# Fitting a helical minibinder to N(4)-acetylcytidine amidohydrolase

A surface that mixes oily side chains with charged ones poses two problems at once: a binder must cover the hydrophobic groups closely without stranding the charges away from water or a partner. The site considered here, on N(4)-acetylcytidine amidohydrolase from Gammaproteobacteria, is such a surface.

Target sequence: MYSCITFFQRLERSILSGNKTATIRDKSDSHYLVGQMLDACTHEDNRKMCQIEILSIEYVTFSELNRAHANAEGLPFLFMLKWIVRKIYPTSNDLFFISFRVVTIDIL

Starting binder, 75 residues: SEERERRRARIIQLERQLEAEMKDLDKEYKAFKRRNGDGSSEERKELLKRLLDRMFDIAEELMRYDAAAAAEFEQ

Folding the sequences together gives this model.
């Protein structure tokens, strides 16, 4: 099974530093398994940034999003998280809070 | 102290600036949808990426102030 999850390149430093430890996805991009090892790749050019391990997948509704979710996403404010989620997933209320850790760092 | 008060004032200023920027970004996104309707998924993602970059520039500055404030209080 191909195992790649994409992020905007701007988020690379936050992921590698451990400031961003989770990502929120809707049903269309939530078919991962706890313990799964994935390549984390940049959206812009599919460059591998690192490998991550999925630690948990939790169902949440949009209205249940809170400050802890925003902090895990590496965002300073809840309103930023809600704005971003609504722009990416404009009609999805059923979301998945996917927690992960960095396993390898590709320095080359 | 005066230094802590200056940092707090700057944080409040940046929060207001971020909120204003997000309102402007909403206008830009809505204008794009009106003009392009069902534009390709890739066009939509590229626009969203550019809008997020502007928002994250301000957010990263805020996070630097928060980290500095936290480090100061832990002394």
């Amino acid at each position: 099974m191909y195992s790649c999850i994409t992020f905007f390149q701007r988020l690379e430093r936050s992921i590698l530093s451990g400031n961003k430890t989770a990502t929120i996805r809707d049903k269309s991009d939530s078919h991962y398994l706890v313990g799964q090892m994935l390549d984390a790749c940049t959206h812009e050019d599919n460059r591998k940034m690192c490998q991550i391990e999925i630690l948990s997948i939790e169902y949440v509704t949009f209205s249940e999003l809170n400050r802890a979710h925003a902090n895990a996403e590496g965002l300073p404010f809840l309103f930023m998280l809600k704005w971003i989620v609504r722009k990416i997933y404009p009609t999805s209320n059923d979301l998945f809070f996917i927690s992960f850790r960095v396993v390898t760092i590709d320095i080359l | 102290s005066e230094e802590r008060e200056r940092r707090r004032a700057r944080i409040i200023q940046l929060e207001r600036q971020l909120e204003a920027e997000m309102k402007d970004l909403d206008k830009e996104y809505k204008a794009f949808k009106r003009r392009n309707g069902d534009g390709s998924s890739e066009e939509r993602k590229e626009l969203l990426k550019r809008l997020l970059d502007r928002m994250f520039d301000i957010a990263e500055e805020l996070m630097r102030y928060d980290a500095a404030a936290a480090a100061e209080f832990e002394q």

All structures were models, and every gain, loss or lack of change in binding was calculated rather than measured.

In the starting model, binder helix 1 lay along the target's F77, F79, M80 and W83, with binder D26 pairing with target K87. Helix 2 covered the target's F8, L11, L75, I84 and I88, and formed salt bridges to its R10 and E44. Each variant was made from the best design so far, called the template. Mutations always refer to the binder.

## 1. A59Q/M63E

This pair of helix 2 mutations was predicted to be harmless. Binder A59 had packed against target M80, whereas glutamine reached P76 and hydrogen-bonded to the backbone of G74. Meanwhile, E63 gave up the methionine's contact with target P76. The gains and losses may have cancelled, and the template stayed unchanged.

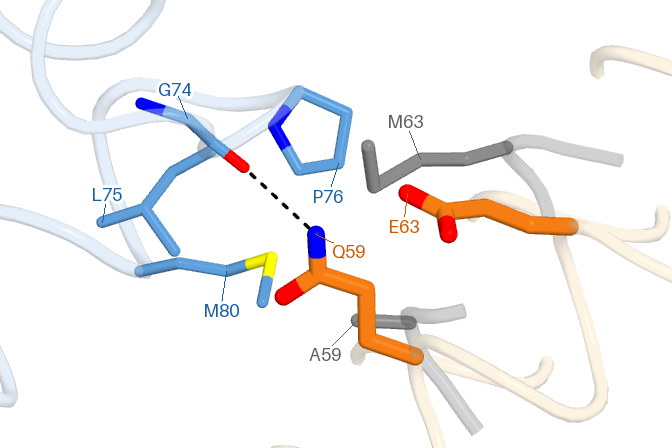
A59Q/M63E beside target G74, L75, P76 and M80, with old side chains in gray, new ones in orange and target residues in blue. Only one of the repeated predictions is pictured each time, with dashes for its possible hydrogen bonds; a bond that most other predictions lack is treated as absent in the text.

## 2. F56I/D57M

The variant was expected to be a weaker binder, and it could not be placed reliably on the target. In the template, F56 had packed against target R10, L11 and L75, while D57 formed a salt bridge with R10. Losing that charge pair or putting a β-branched residue in place of the ring could have been responsible. Neither mutation was kept.

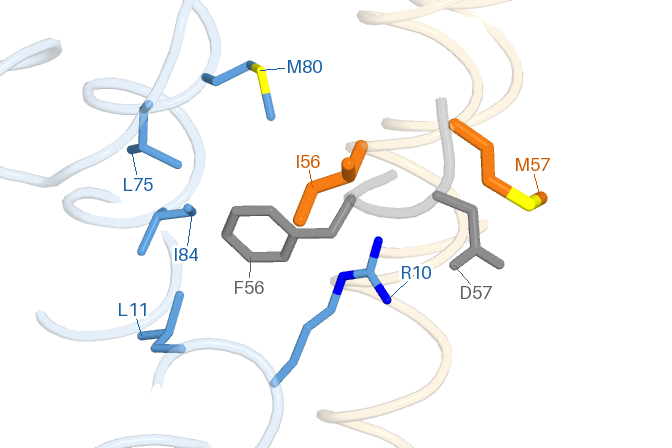
F56I/D57M near target R10, L11, L75, M80 and I84.

## 3. E19A/K45I

Predicted binding was essentially unchanged. Alanine lost the contact that binder E19 had made with target F79, but isoleucine settled against target F8 and H43, which K45 had only grazed. Added hydrophobic packing on helix 2 may have offset the loss on helix 1. The template was retained.

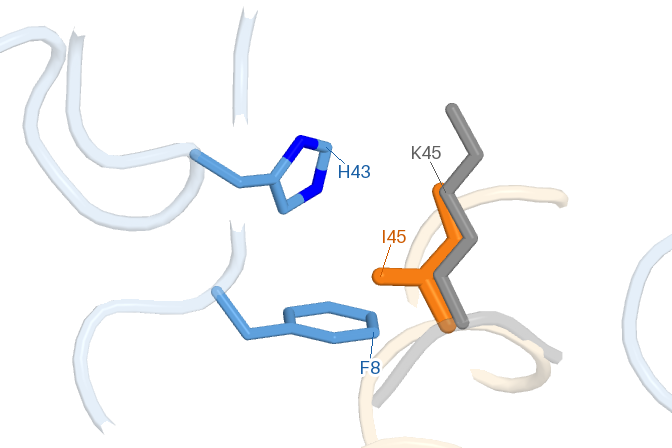
K45I beside target F8 and H43.

## 4. K45M/L52I

These mutations were predicted to be helpful. Methionine, flexible like lysine but uncharged, packed against target F8. Binder L52 had touched target F8, W83 and I84, while I52 held only I84. Elsewhere, binder R44 gained a hydrogen bond to the backbone of target K87. The two side chains may have shared this hydrophobic patch more comfortably, though their contributions could not be separated. The variant became the template.

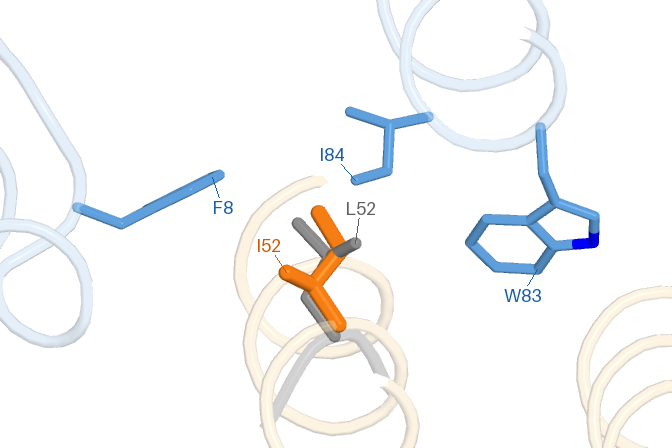
L52I among target F8, W83 and I84.

## 5. L14V/M22V

With two valines in helix 1, the design was predicted to bind much more tightly. V14 packed against target F77, where leucine had made no lasting contact, and V22 preserved the methionine's contacts with target F79 and W83.

The effects spread further. Binder I11, E15 and F56 gained contacts with target F77, F79 and M80, respectively, while binder A59 left M80 and L62 left F77. Shorter side chains plausibly let helix 1 sit more snugly against the aromatic rings. Both mutations were carried forward.

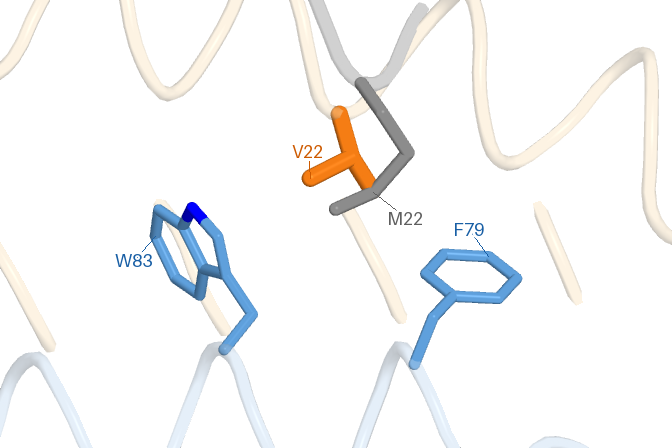
M22V beside target F79 and W83.

## 6. E19D/Y29R

This variant fell far behind in the prediction, with no dependable bound arrangement. Binder E19 had rested on target F79, and Y29 on K87. Aspartate offers less hydrocarbon for a ring to lean on, but alanine had been tolerated there in variant 3. Suspicion therefore fell more on arginine, which would bring a positive charge near the target's lysine. The template stood.

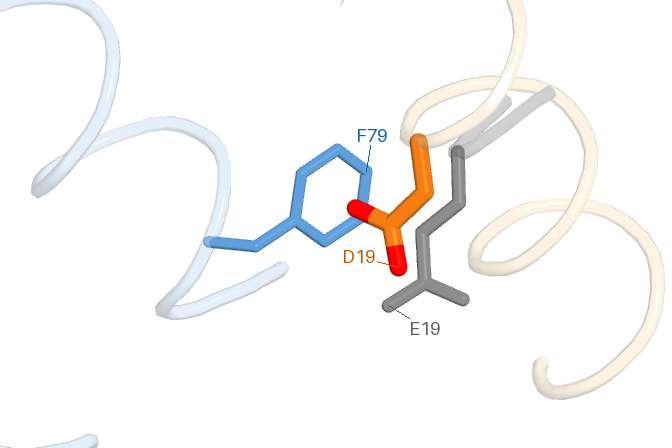
E19D near target F79, with the variant laid onto the template's pose.

## 7. E19K/K49R

The combination was expected to help. K19 packed against target F79 as glutamate had, presumably through its hydrocarbon stem. R49 still lay against target F8 and E44, though without the lysine's salt bridge to E44, and binder D53 regained a salt bridge with target R10. With one charge pair exchanged for another, the contacts did not clearly explain the improvement. This became the new template.

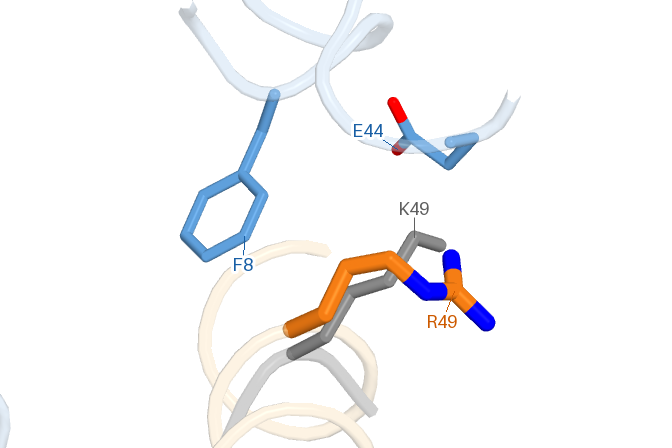
K49R beside target F8 and E44.

## 8. S41D/F56L

The prediction scarcely distinguished this variant from the template, which was kept. Binder position 41 made no steady contact as either serine or aspartate. F56 had touched target R10, L11, L75 and M80, whereas leucine reached only R10. The ring's wider reach apparently added little.

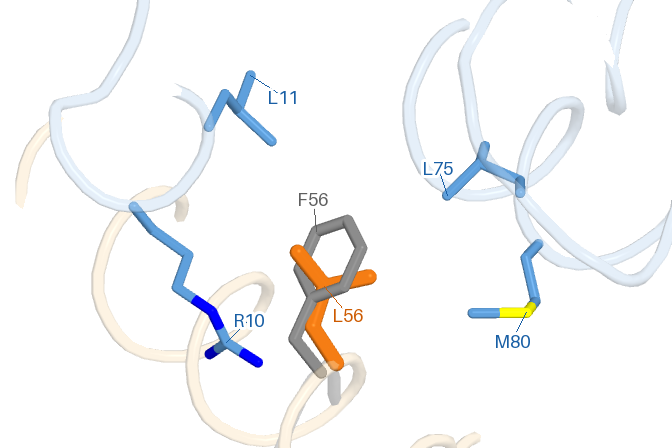
F56L near target R10, L11, L75 and M80.

## 9. D26Y/Y29E

These mutations were predicted to be very harmful, and the model gave no trustworthy complex. Binder D26 had both hydrogen-bonded to target W83 and formed a salt bridge with K87, while Y29 packed along that lysine. A carboxylate at 29 apparently could not replace this arrangement, in which a small acid served two partners and a ring sheltered the lysine. The variant was discarded.

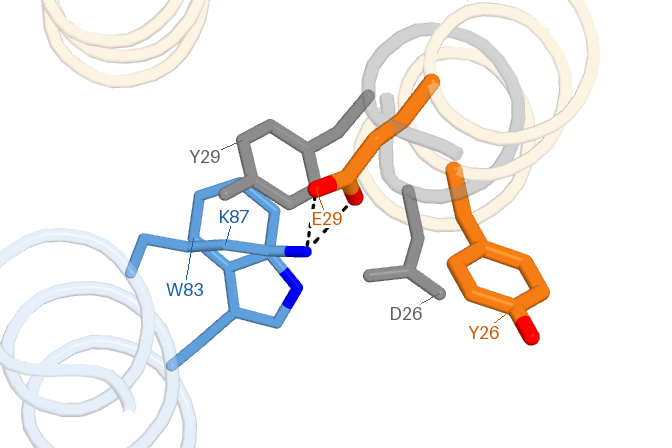
D26Y/Y29E near target W83 and K87.

## 10. G39A/F56L

Binding was expected to stay about the same. Binder loop position 39 remained clear of the target. L56 packed against target R10 and made a backbone hydrogen bond with it, but lost the ring's contacts with L11, L75 and M80. Binder R44 also lost a hydrogen bond to the backbone of target I88. Leucine again seemed adequate, and the template was unchanged.

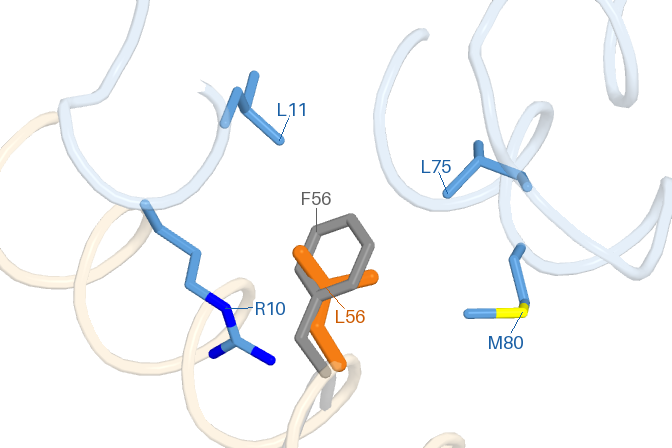
F56L with target R10, L11, L75 and M80.

## 11. L51W/F73L

A much weaker binder was predicted. Binder L51 had packed against target W83, and tryptophan extended to K87 as well. On helix 3, leucine lost the contacts F73 had made with target R67 and P76.

Although binder L48 gained target F8, binder V14 left target F77, and both the Y29 packing and the R44 hydrogen bond with target K87 disappeared. The bulky indole may have displaced its neighbours, but the missing phenylalanine could also have mattered. Neither change was adopted.

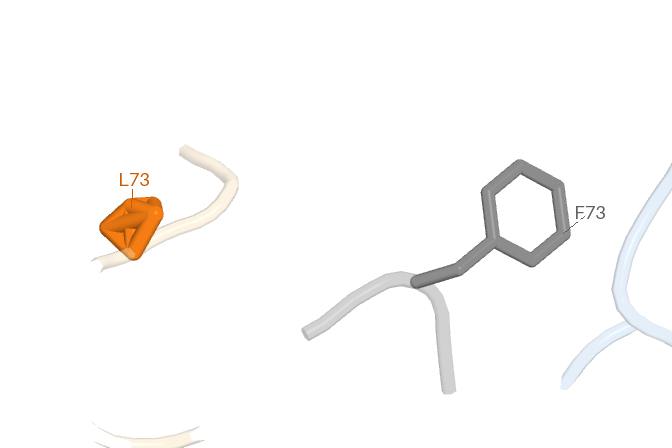
F73L, with the old binder laid onto the new pose and no target residue near enough to be drawn.

## 12. R49K/L51F

This pair was expected to hurt considerably. K49 kept its packing on target F8 and E44 and restored the salt bridge to E44, while F51 touched W83 as leucine had. Binder L62 gained target P76 and F77, but V14 lost F77, and binder R44 and D53 lost backbone hydrogen bonds with target I88 and R10.

Lysine had served at 49 in earlier templates, so crowding by another ring at 51 was the likelier cause of so large a drop. The template remained.

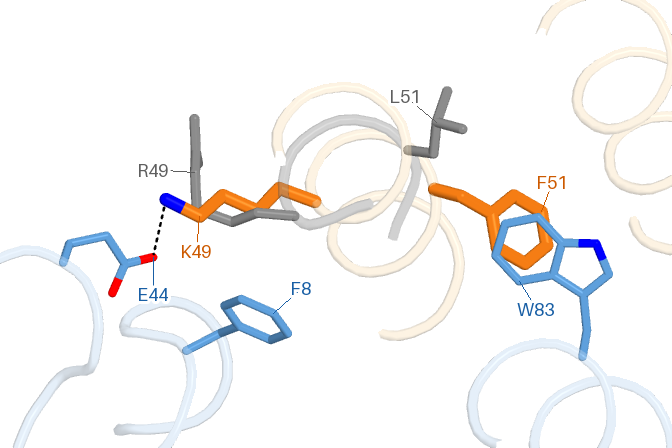
R49K/L51F beside target F8, E44 and W83.

## 13. F56L/E74S

The changes came out neutral in the prediction. L56 kept only target R10, through packing and a backbone hydrogen bond, and serine removed a marginal contact between binder E74 and target N19. Leucine's repeated tolerance suggested that variant 2 had suffered from isoleucine's shape or the loss of D57, more than from losing aromaticity. The template kept F56.

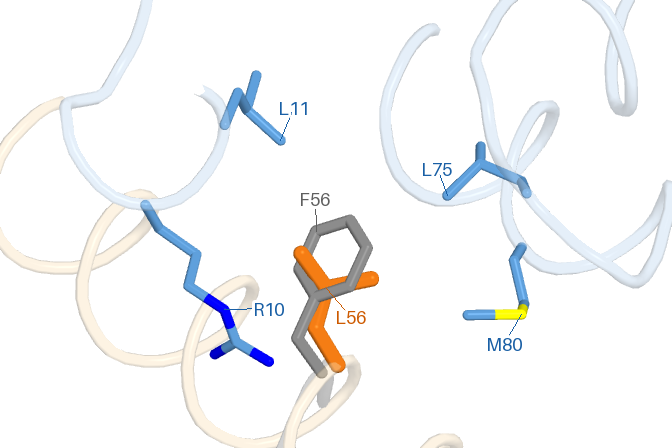
F56L alongside target R10, L11, L75 and M80.

## 14. L18I/R49L

This variant was predicted to bind more weakly. I18 retained target F77 and F79 but lost the leucine's contact with M80. L49 retained target F8 but no longer touched E44, an acid to which leucine offers no polar partner.

Binder A59 picked up target M80, and F56 gained a backbone hydrogen bond with R10. However, binder V14 lost target F77, and R44 and L48 both let go of target I88. Poorer fit along both helices probably outweighed the gains, and the variant was set aside.

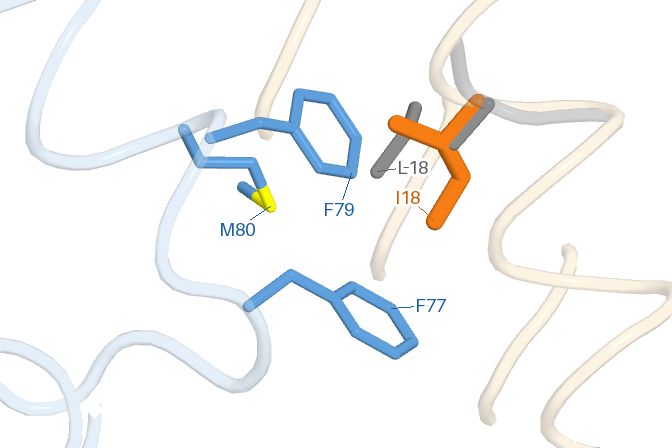
L18I among target F77, F79 and M80.

## 15. D26W/E74L

The prediction put this design far behind the template. W26 packed against target W83 and K87 but could not reproduce the aspartate's hydrogen bond and salt bridge. Binder Y29 also lost target K87, and R44 lost its bond to I88. Position 74 merely traded a glancing contact with target N19 for one with P76. As in variant 9, an aromatic residue seemed a poor substitute for D26, and nothing was carried forward.

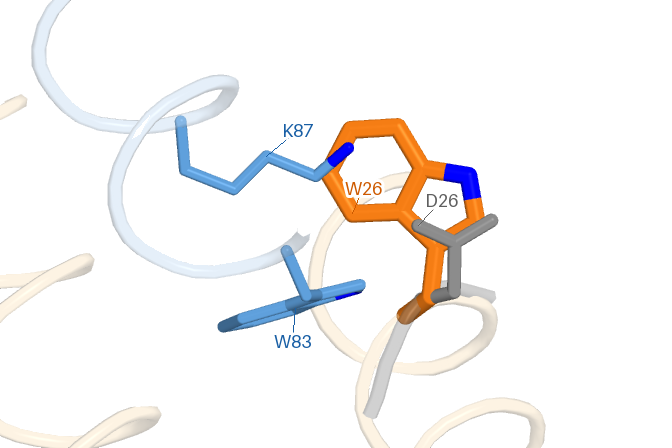
D26W beside target W83 and K87.

## 16. V14L/L48D

These mutations were expected to weaken binding sharply, and no convincing docked structure emerged. Binder V14 had packed against target F77, and L48 against K87 and I88. Restoring L14 undid part of variant 5, but earlier designs had docked with it. Aspartate was therefore the stronger suspect, since it would put a charge against an isoleucine. The template was kept.

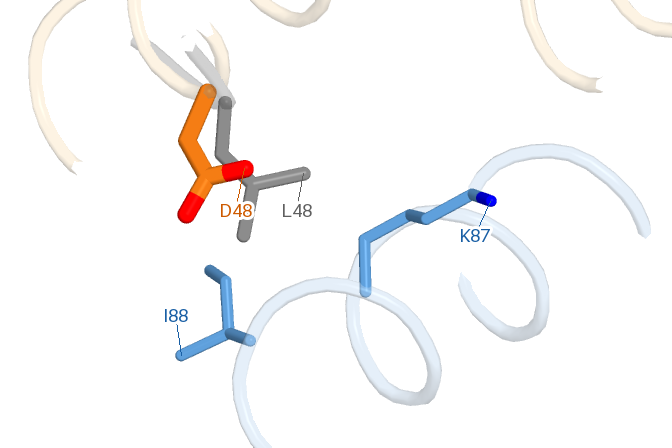
L48D near target K87 and I88.

## 17. V22Y/L51V

This pair was predicted to be severely harmful, leaving the binder's position uncertain. V22 and L51 had both packed against target W83, with V22 also touching F79. Tyrosine may have been too large for its space and valine too short to replace leucine, although neither was tested alone. The variant was not adopted.

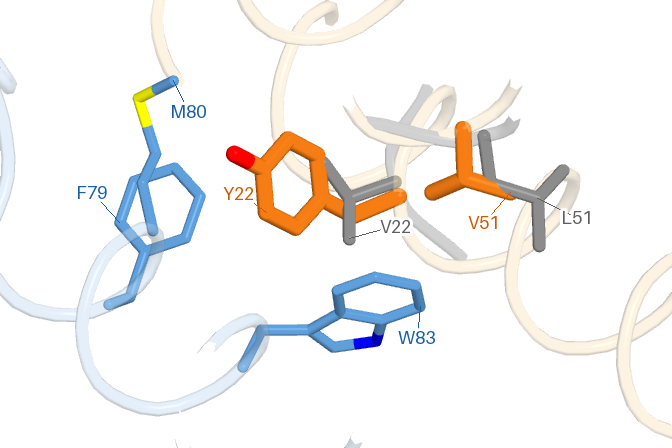
V22Y/L51V near target F79, M80 and W83.

## The resulting design

The best design was variant 7, carrying L14V/E19K/M22V/K45M/K49R/L52I. Its modelled interface was confident, and it was expected to be a much stronger binder than the starting design.

Final sequence: SEERERRRARIIQVERQLKAEVKDLDKEYKAFKRRNGDGSSEERMELLRRLIDRMFDIAEELMRYDAAAAAEFEQ

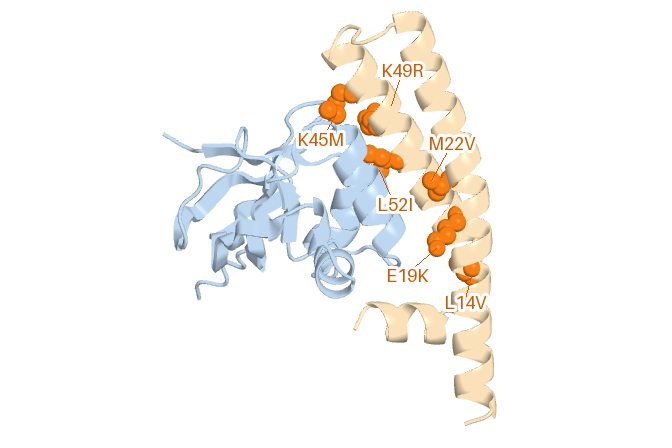
The final complex, with the target in pale blue, the binder in pale orange and side chains that differ from the start as orange spheres.

## What this target wants

The predictions favored compact aliphatic side chains against the target's F77, F79, M80 and W83: valine at binder positions 14 and 22, and leucine at 18 and 51. Every variant with an aromatic residue at 22 or 51 fared much worse, as did the one shortening 51. On helix 2, the favored design used M45 and I52 to cover target F8, M55 over M80, W83 and I84, and a hydrophobic L48 against K87 and I88.

The polar groups called for specific partners. The models favored binder D26 between target W83 and K87, Y29 along that lysine, and R44 bonding to the nearby backbone. Binder D53, D57 and E60 surrounded target R10, while the long, basic K19 and R49 laid their stems against target F79 and F8. Position 56 accepted phenylalanine or leucine, and 39 and 41 tolerated the changes tried.

Because mutations came in pairs, these preferences remain inferences. Overall, the predictions argued against crowding target W83, replacing D26 with a ring, or putting a charge at binder position 29 or 48.